Scientist: The target is a quercetin dioxygenase-like cupin family protein: MAGLSVTLDETTWHPWEDPEQGRDDRVSWTTVFPEHLAPVVGIADIDPGGALPRHYHAPVEIYHVIEGVGEVEIAGEIHSLREGVTAYVPANAWHETRNTGEGPLRILYFFPEARFEDVDYHFR

The starting nanobody, numbered sequentially along its chain, is: DVQLQASGGGSVQAGGSLRLSCVASQNLSIFRNVGWYRQVPGSQRERVALIGGTSEIYAGSVEGRFTISRDNAKNSIYLQMNNLKPEDSAVYYCRATTRQYYWGQGTQVTVSS

Here is the predicted structure of the unmutated complex.
Amino acid sequence: MAGLSVTLDETTWHPWEDPEQGRDDRVSWTTVFPEHLAPVVGIADIDPGGALPRHYHAPVEIYHVIEGVGEVEIAGEIHSLREGVTAYVPANAWHETRNTGEGPLRILYFFPEARFEDVDYHFR
Amino acid sequence: DVQLQASGGGSVQAGGSLRLSCVASQNLSIFRNVGWYRQVPGSQRERVALIGGTSEIYAGSVEGRFTISRDNAKNSIYLQMNNLKPEDSAVYYCRATTRQYYWGQGTQVTVSS
Repeated sequence: MAGLSVTLDETTWHPWEDPEQGRDDRVSWTTVFPEHLAPVVGIADIDPGGALPRHYHAPVEIYHVIEGVGEVEIAGEIHSLREGVTAYVPANAWHETRNTGEGPLRILYFFPEARFEDVDYHFR
Repeated sequence: DVQLQASGGGSVQAGGSLRLSCVASQNLSIFRNVGWYRQVPGSQRERVALIGGTSEIYAGSVEGRFTISRDNAKNSIYLQMNNLKPEDSAVYYCRATTRQYYWGQGTQVTVSS
């Protein structure tokens, strides 16, 4: 196929919802490419005090902080987030991401080797 | 500099409707998103609705009852609130987002039973 270019205005944004973890109205997220394509590229926007709840999944995930300040706990270790930070989330590592600032926290996330439709999130 | 002016609050009986308006001093296209938040005394502001690009997001408690919309020609964002309940009583704020947040002043919504 020919390549794709997508602006975030063209994507569908979602609240964070999970049958087991419930809803966090401080989190919005989108995927940039169709869910059947690999890799997954997406954006998470987290309001102050909000969090992507603690979870794990089989695929490796990478974060890149576009802006804001926060923390990600990965396998029990706390990593500071600020503009320009890139974080590596190993396969099956527990992680939790929170906005510790007063402004927007915007994170690019991607799964280099997975399709979004195949990523199973586990909260316990 | 971005200025937001919210209006349209008031008192209404349960089951009634209100429409909130927010006028921005800038073209809405400069914002990543715009939305409505609400706050009761002693609580943090909570997101009610957000619109960005082609997407609308609603809090679970208002989904199906509230509708966010925008009119780019008037630089305005609206919140249509139908079937209002006493628990919807709050100060409502509009917000616009770039690399930072811009807030309008609050407008009080009071829903009596």

Colleague: All structures and outcomes here are computed, not measured, so real binding may differ.

Scientist: What does L50F+S55A do in the binder's CDR2?

Colleague: L50 grazes target S28, while S55 hydrogen-bonds to the backbone of target T11 and W13 and rests against T12 and W13. The candidate is predicted to bind far worse than the start, our reference. No reliable binding pose emerges. Losing the serine hydroxyl may matter, but so may the bulkier phenylalanine.

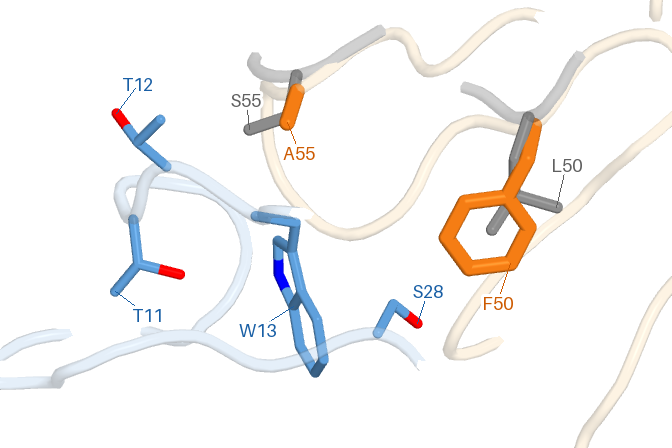
L50F+S55A is shown near target T11, T12, W13 and S28, with old side chains gray, new ones orange and target residues blue. In every panel, a dashed line is a polar contact in that particular model; some don't hold up in repeat predictions, and the text doesn't count them.

Scientist: And G53F+Y101N?

Colleague: G53 in CDR2 brushes target D9. Y101 in CDR3 hydrogen-bonds to target D47 and lies against P48, G103 and P104. The predicted effect is about neutral, so the reference stays. The binder docks differently, however, with F53 against target H14 and W29 and N101 hydrogen-bonded to target D120. This says little about whether the original pose tolerates either mutation.

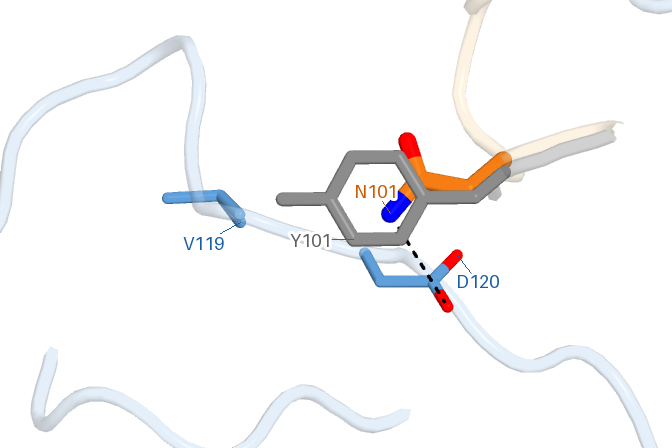
Y101N is shown near target V119 and D120, with the old binder laid onto the new pose.

Scientist: What about G53R alone, replacing that glycine beside target D9?

Colleague: It is strongly disfavored by the calculation, which cannot place the binder with confidence. Arginine near aspartate looks attractive, but this pose may need glycine's small size or backbone freedom.

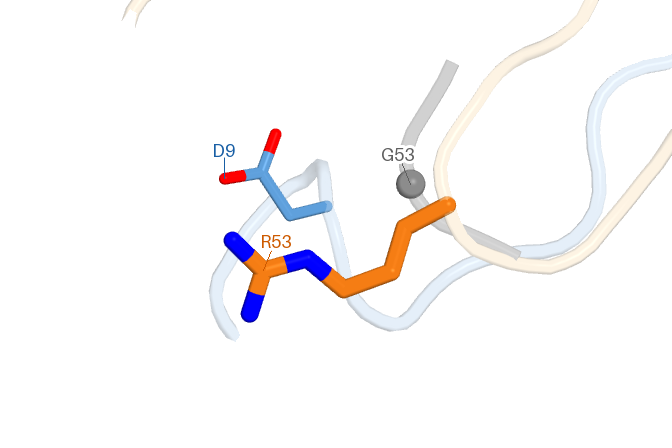
G53R is shown beside target D9.

Scientist: How does R99E+Y101N fare in CDR3?

Colleague: R99 forms salt bridges with target E67 and E83, and Y101 sits at target D47 and P48. This candidate is expected to be a much weaker binder, with no dependable pose. Glutamate would probably repel those acids, although losing the tyrosine could also contribute.

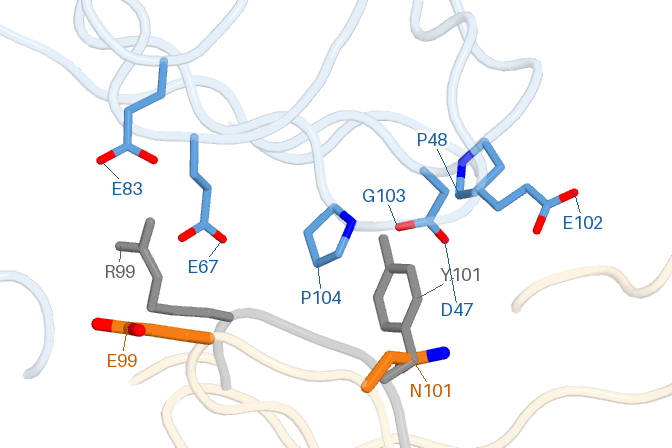
R99E+Y101N is laid onto the reference pose near target D47, P48, E67, E83 and P104.

Scientist: Back in CDR2, what about L50V+S55D?

Colleague: These replace the leucine near target S28 and the serine bonded to the backbone of target T11 and W13. The predicted effect is strongly negative, and the docking becomes uncertain. Aspartate cannot donate a side-chain hydrogen bond as serine does, which may be costly, but valine's share is unresolved.

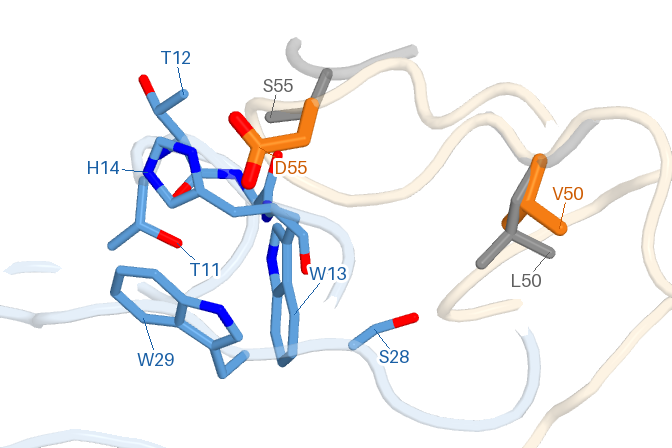
L50V+S55D is laid onto the reference pose near target T11, T12, W13 and S28.

Scientist: What happens with G52Q+I57L, in the same loop?

Colleague: G52 hardly reaches target W13, and I57 rests on target W13, H14 and P15. The pair is predicted to bind better and becomes the reference. Q52 lies against target W13 and hydrogen-bonds to S28 and D45, while L57 retains only target H14.

Elsewhere, binder T54 gains packing with target E10 and a backbone hydrogen bond to T11, and binder R47 gains a salt bridge to target D47. Binder R47 and S55 lose their bonds to the backbone of target V27 and T11, respectively. Glutamine plausibly fills a polar gap, though neither mutation can take sole credit.

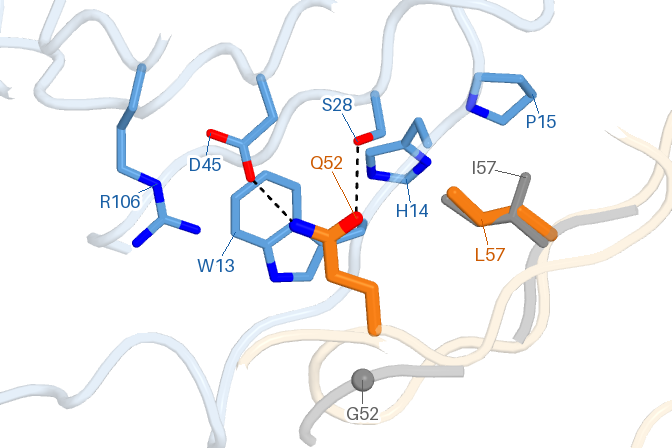
G52Q+I57L is shown with target W13, H14, P15, S28 and D45.

Scientist: From that reference, what does Q52E+T97P do?

Colleague: Q52 has those contacts with target W13, S28 and D45, and T97 in CDR3 skims target P104. The combination is computed to be highly unfavorable, leaving no convincing pose. Glutamate may repel target D45, proline may distort CDR3, or both.

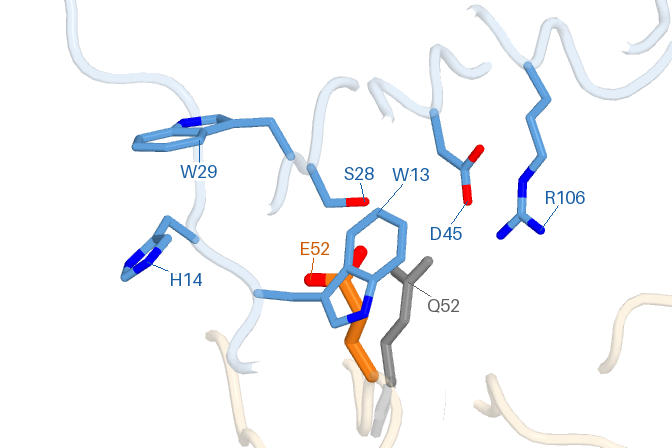
Q52E is laid onto the reference pose near target W13, S28, D45 and R106.

Scientist: And L57W?

Colleague: L57 leans on target H14. With tryptophan, the candidate is predicted to bind far worse. Its placement is unclear, but since isoleucine and leucine both fit, the large ring probably lacks room.

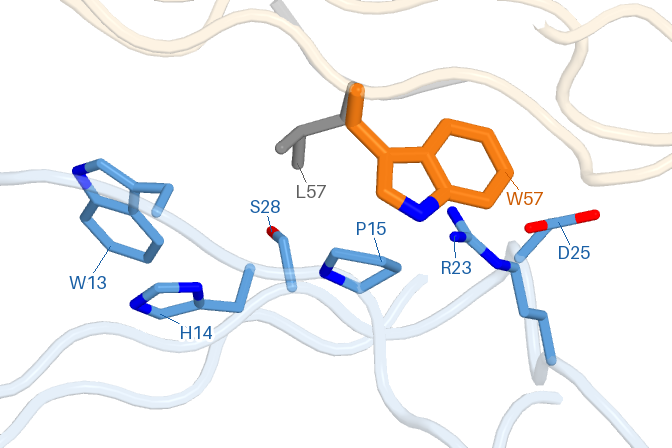
L57W is laid onto the reference pose near target W13, H14 and P15.

Scientist: What about Q52F, replacing the glutamine that lies against target W13 and bonds to S28 and D45?

Colleague: The calculation strongly disfavors it and finds no trustworthy pose. Phenylalanine cannot make those hydrogen bonds. Neither could the original glycine, which still allowed docking, so crowding a polar site with a rigid ring is probably part of the cost.

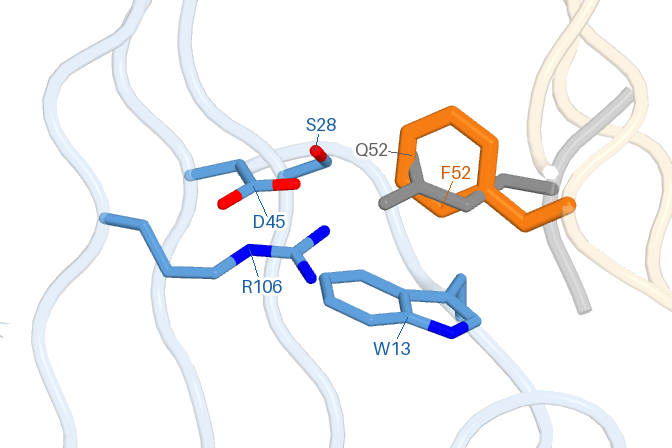
Q52F is shown with target W13, S28, D45 and R106.

Scientist: How does Y101H compare?

Colleague: Y101 hydrogen-bonds to target D47 and covers P48, G103 and P104. The predicted effect is sharply negative, with no well-defined complex. Histidine is also aromatic, but it is shorter and more polar, so it may fail to reach the aspartate while covering the prolines.

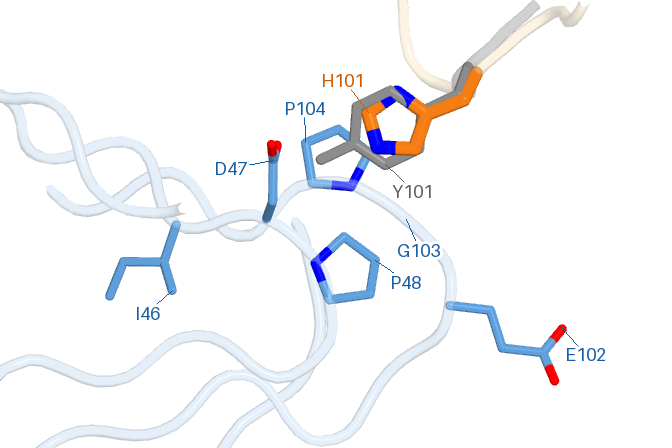
Y101H is shown with target D47, P48, G103 and P104.

Scientist: And T97N, at the threonine that skims target P104?

Colleague: That is expected to be a weaker binder. N97 still makes only marginal contact with target P104, while binder T54 loses its packing with target E10 and its bonds to the T11 backbone. The mutation may shift the binder subtly, but the local contacts do not explain how.

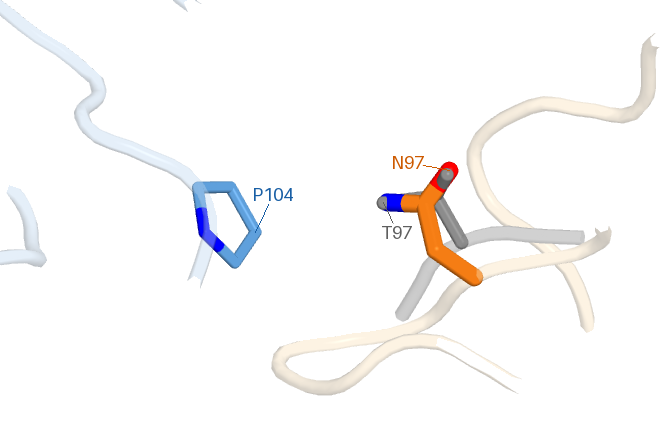
T97N is shown beside target P104.

Scientist: What does T54N+T98I do?

Colleague: T54 in CDR2 holds target E10 and the T11 backbone, while T98 in CDR3 lightly touches target E67 and P104. The pair is computed to be very unfavorable, and no clear pose remains. Either loop could be disturbed, and this candidate cannot tell us which.

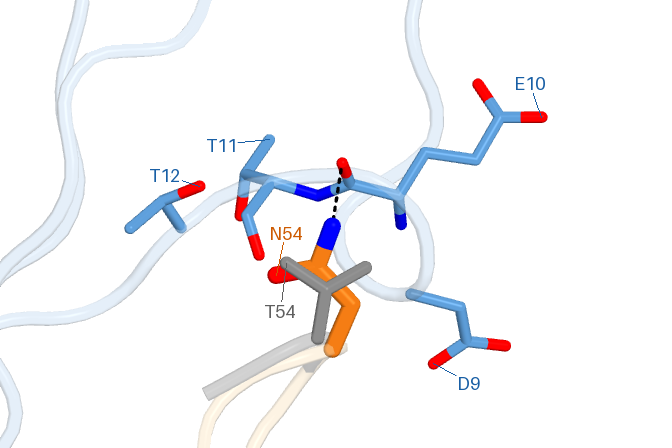
T54N is shown with target D9, E10, T11 and T12.

Scientist: What about L50D+R95M?

Colleague: L50 is at the edge of target S28, and R95 in CDR3 forms a salt bridge with target D47. Predicted binding is much worse, without a reliable docking arrangement. Methionine cannot keep the bridge, and aspartate adds negative charge facing an already acidic surface. Both could contribute.

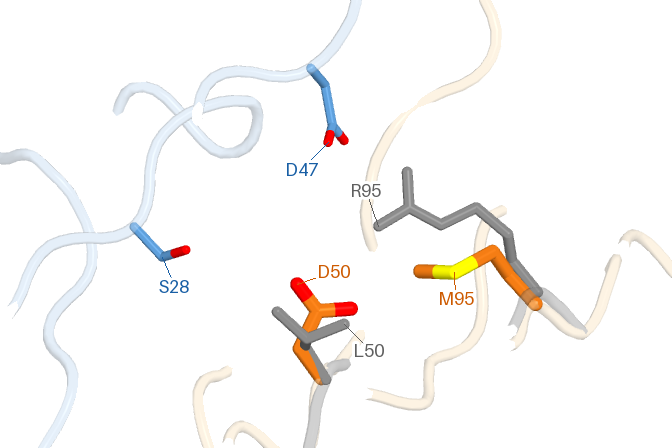
L50D+R95M is laid onto the reference pose near target S28 and D47.

Scientist: In CDR1, how does R32G fare?

Colleague: R32 forms a salt bridge with target E67 and lies against target R106, despite their shared positive charge. The mutation is heavily disfavored by the calculation. G32 makes no persistent target contact, and binder R99 also loses its packing and salt bridge with target E67. R32 therefore seems to help hold this whole patch together.

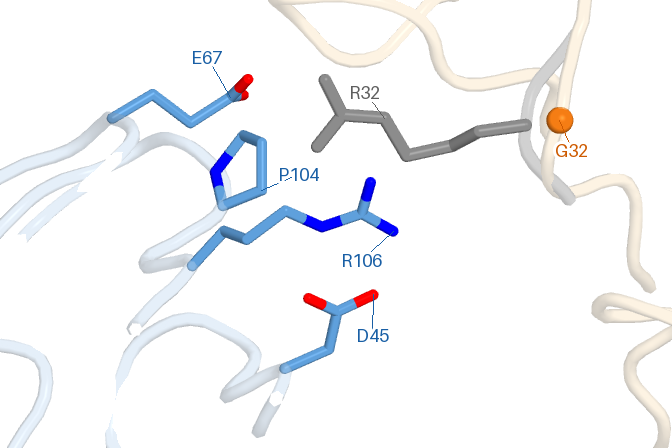
R32G is shown with target D45, E67, P104 and R106.

Scientist: And L50Q+T54N?

Colleague: L50 grazes target S28, and T54 engages target E10 and T11. Predicted binding is essentially unchanged, so the reference stays. Q50 remains peripheral. N54 keeps the packing with target E10 and the backbone pairing with T11, and hydrogen-bonds to the E10 backbone. Binder R47 switches its salt bridge from target D47 to D25. Asparagine thus looks tolerable, which casts suspicion on T98I in the earlier pair, unless Q50 compensates here.

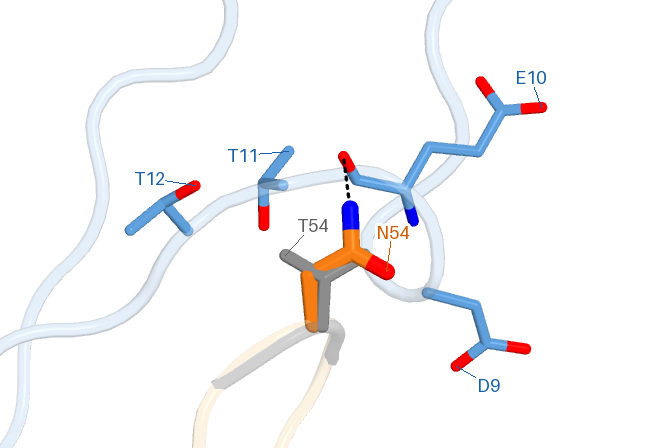
T54N is shown beside target D9, E10, T11 and T12.

Scientist: What does A59R do in CDR2?

Colleague: A59 only just reaches target D25. The mutation is favored by the calculation, and this candidate becomes the reference. R59 lies against target D25 and forms a salt bridge with it, while binder R47 gains packing with target R26. The longer, positive side chain apparently engages an acid that alanine could scarcely use.

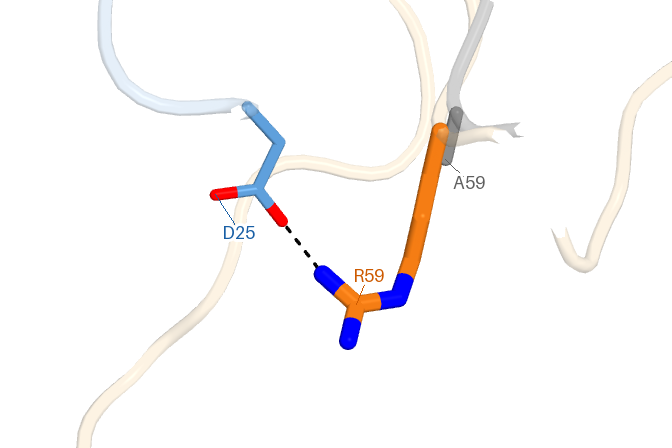
A59R is shown beside target D25.

Scientist: And R32Y, replacing the arginine that bridges to target E67 and rests on R106?

Colleague: The predicted effect is negative. Y32 still lies against target R106, without the charge repulsion, but the E67 bridge is gone. Binder T97 gains packing with target P104, and binder R47 loses its packing with target R26. Together with R32G, this suggests that bulk helps here and that the salt bridge is worth the nearby like charge.

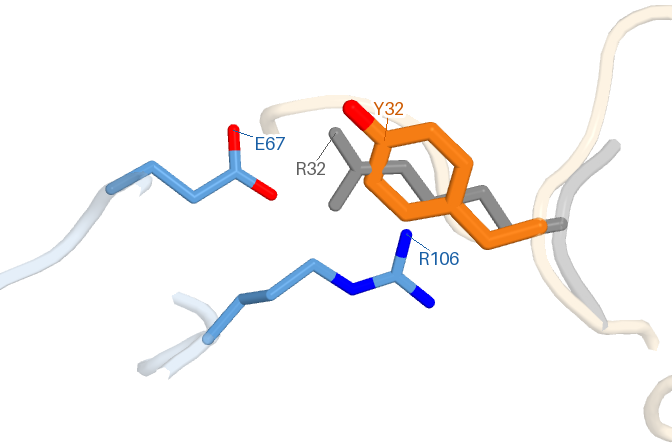
R32Y is shown with target E67 and R106.

Scientist: Which design comes out best overall?

Colleague: The one carrying G52Q+I57L+A59R: DVQLQASGGGSVQAGGSLRLSCVASQNLSIFRNVGWYRQVPGSQRERVALIQGTSELYRGSVEGRFTISRDNAKNSIYLQMNNLKPEDSAVYYCRATTRQYYWGQGTQVTVSS

It is predicted to bind far better than the start, with moderate confidence in the modelled interface.

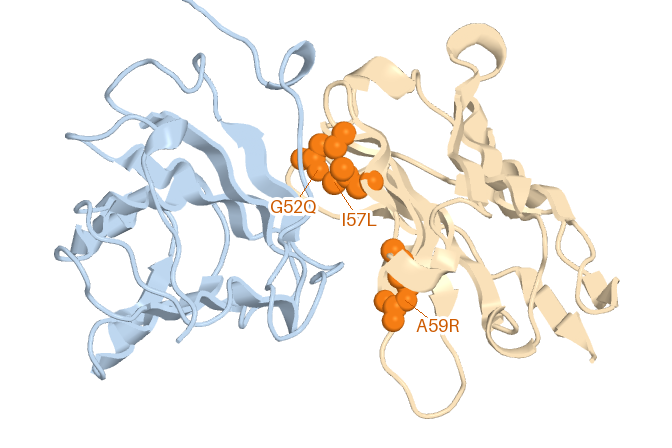
The final complex is shown with the target pale blue, the binder pale orange and side chains that differ from the start as orange spheres.

Scientist: So what does this target want from a binder?

Colleague: The predictions favor arginines placed to meet its acids: binder R32 at target E67, R99 at target E67 and E83, R47 and R95 at target D47, and R59 at target D25. They also favor tyrosine at binder position 101, bonding to target D47 while covering the neighboring prolines.

In CDR2, they favor a close, largely polar fit. Binder Q52 reaches target S28 and D45, with a medium-sized aliphatic residue at 57 against target H14. Small polar residues at 54 and 55 bond to the target's backbone.

They disfavor large rings at binder positions 52 and 57, arginine at 53, asparagine at 97, histidine at 101 and loss of R32. Every candidate that adds an acid is also predicted to bind far worse. Each carries another mutation too, so avoiding extra negative charge is an inference, but one that suits this acidic site.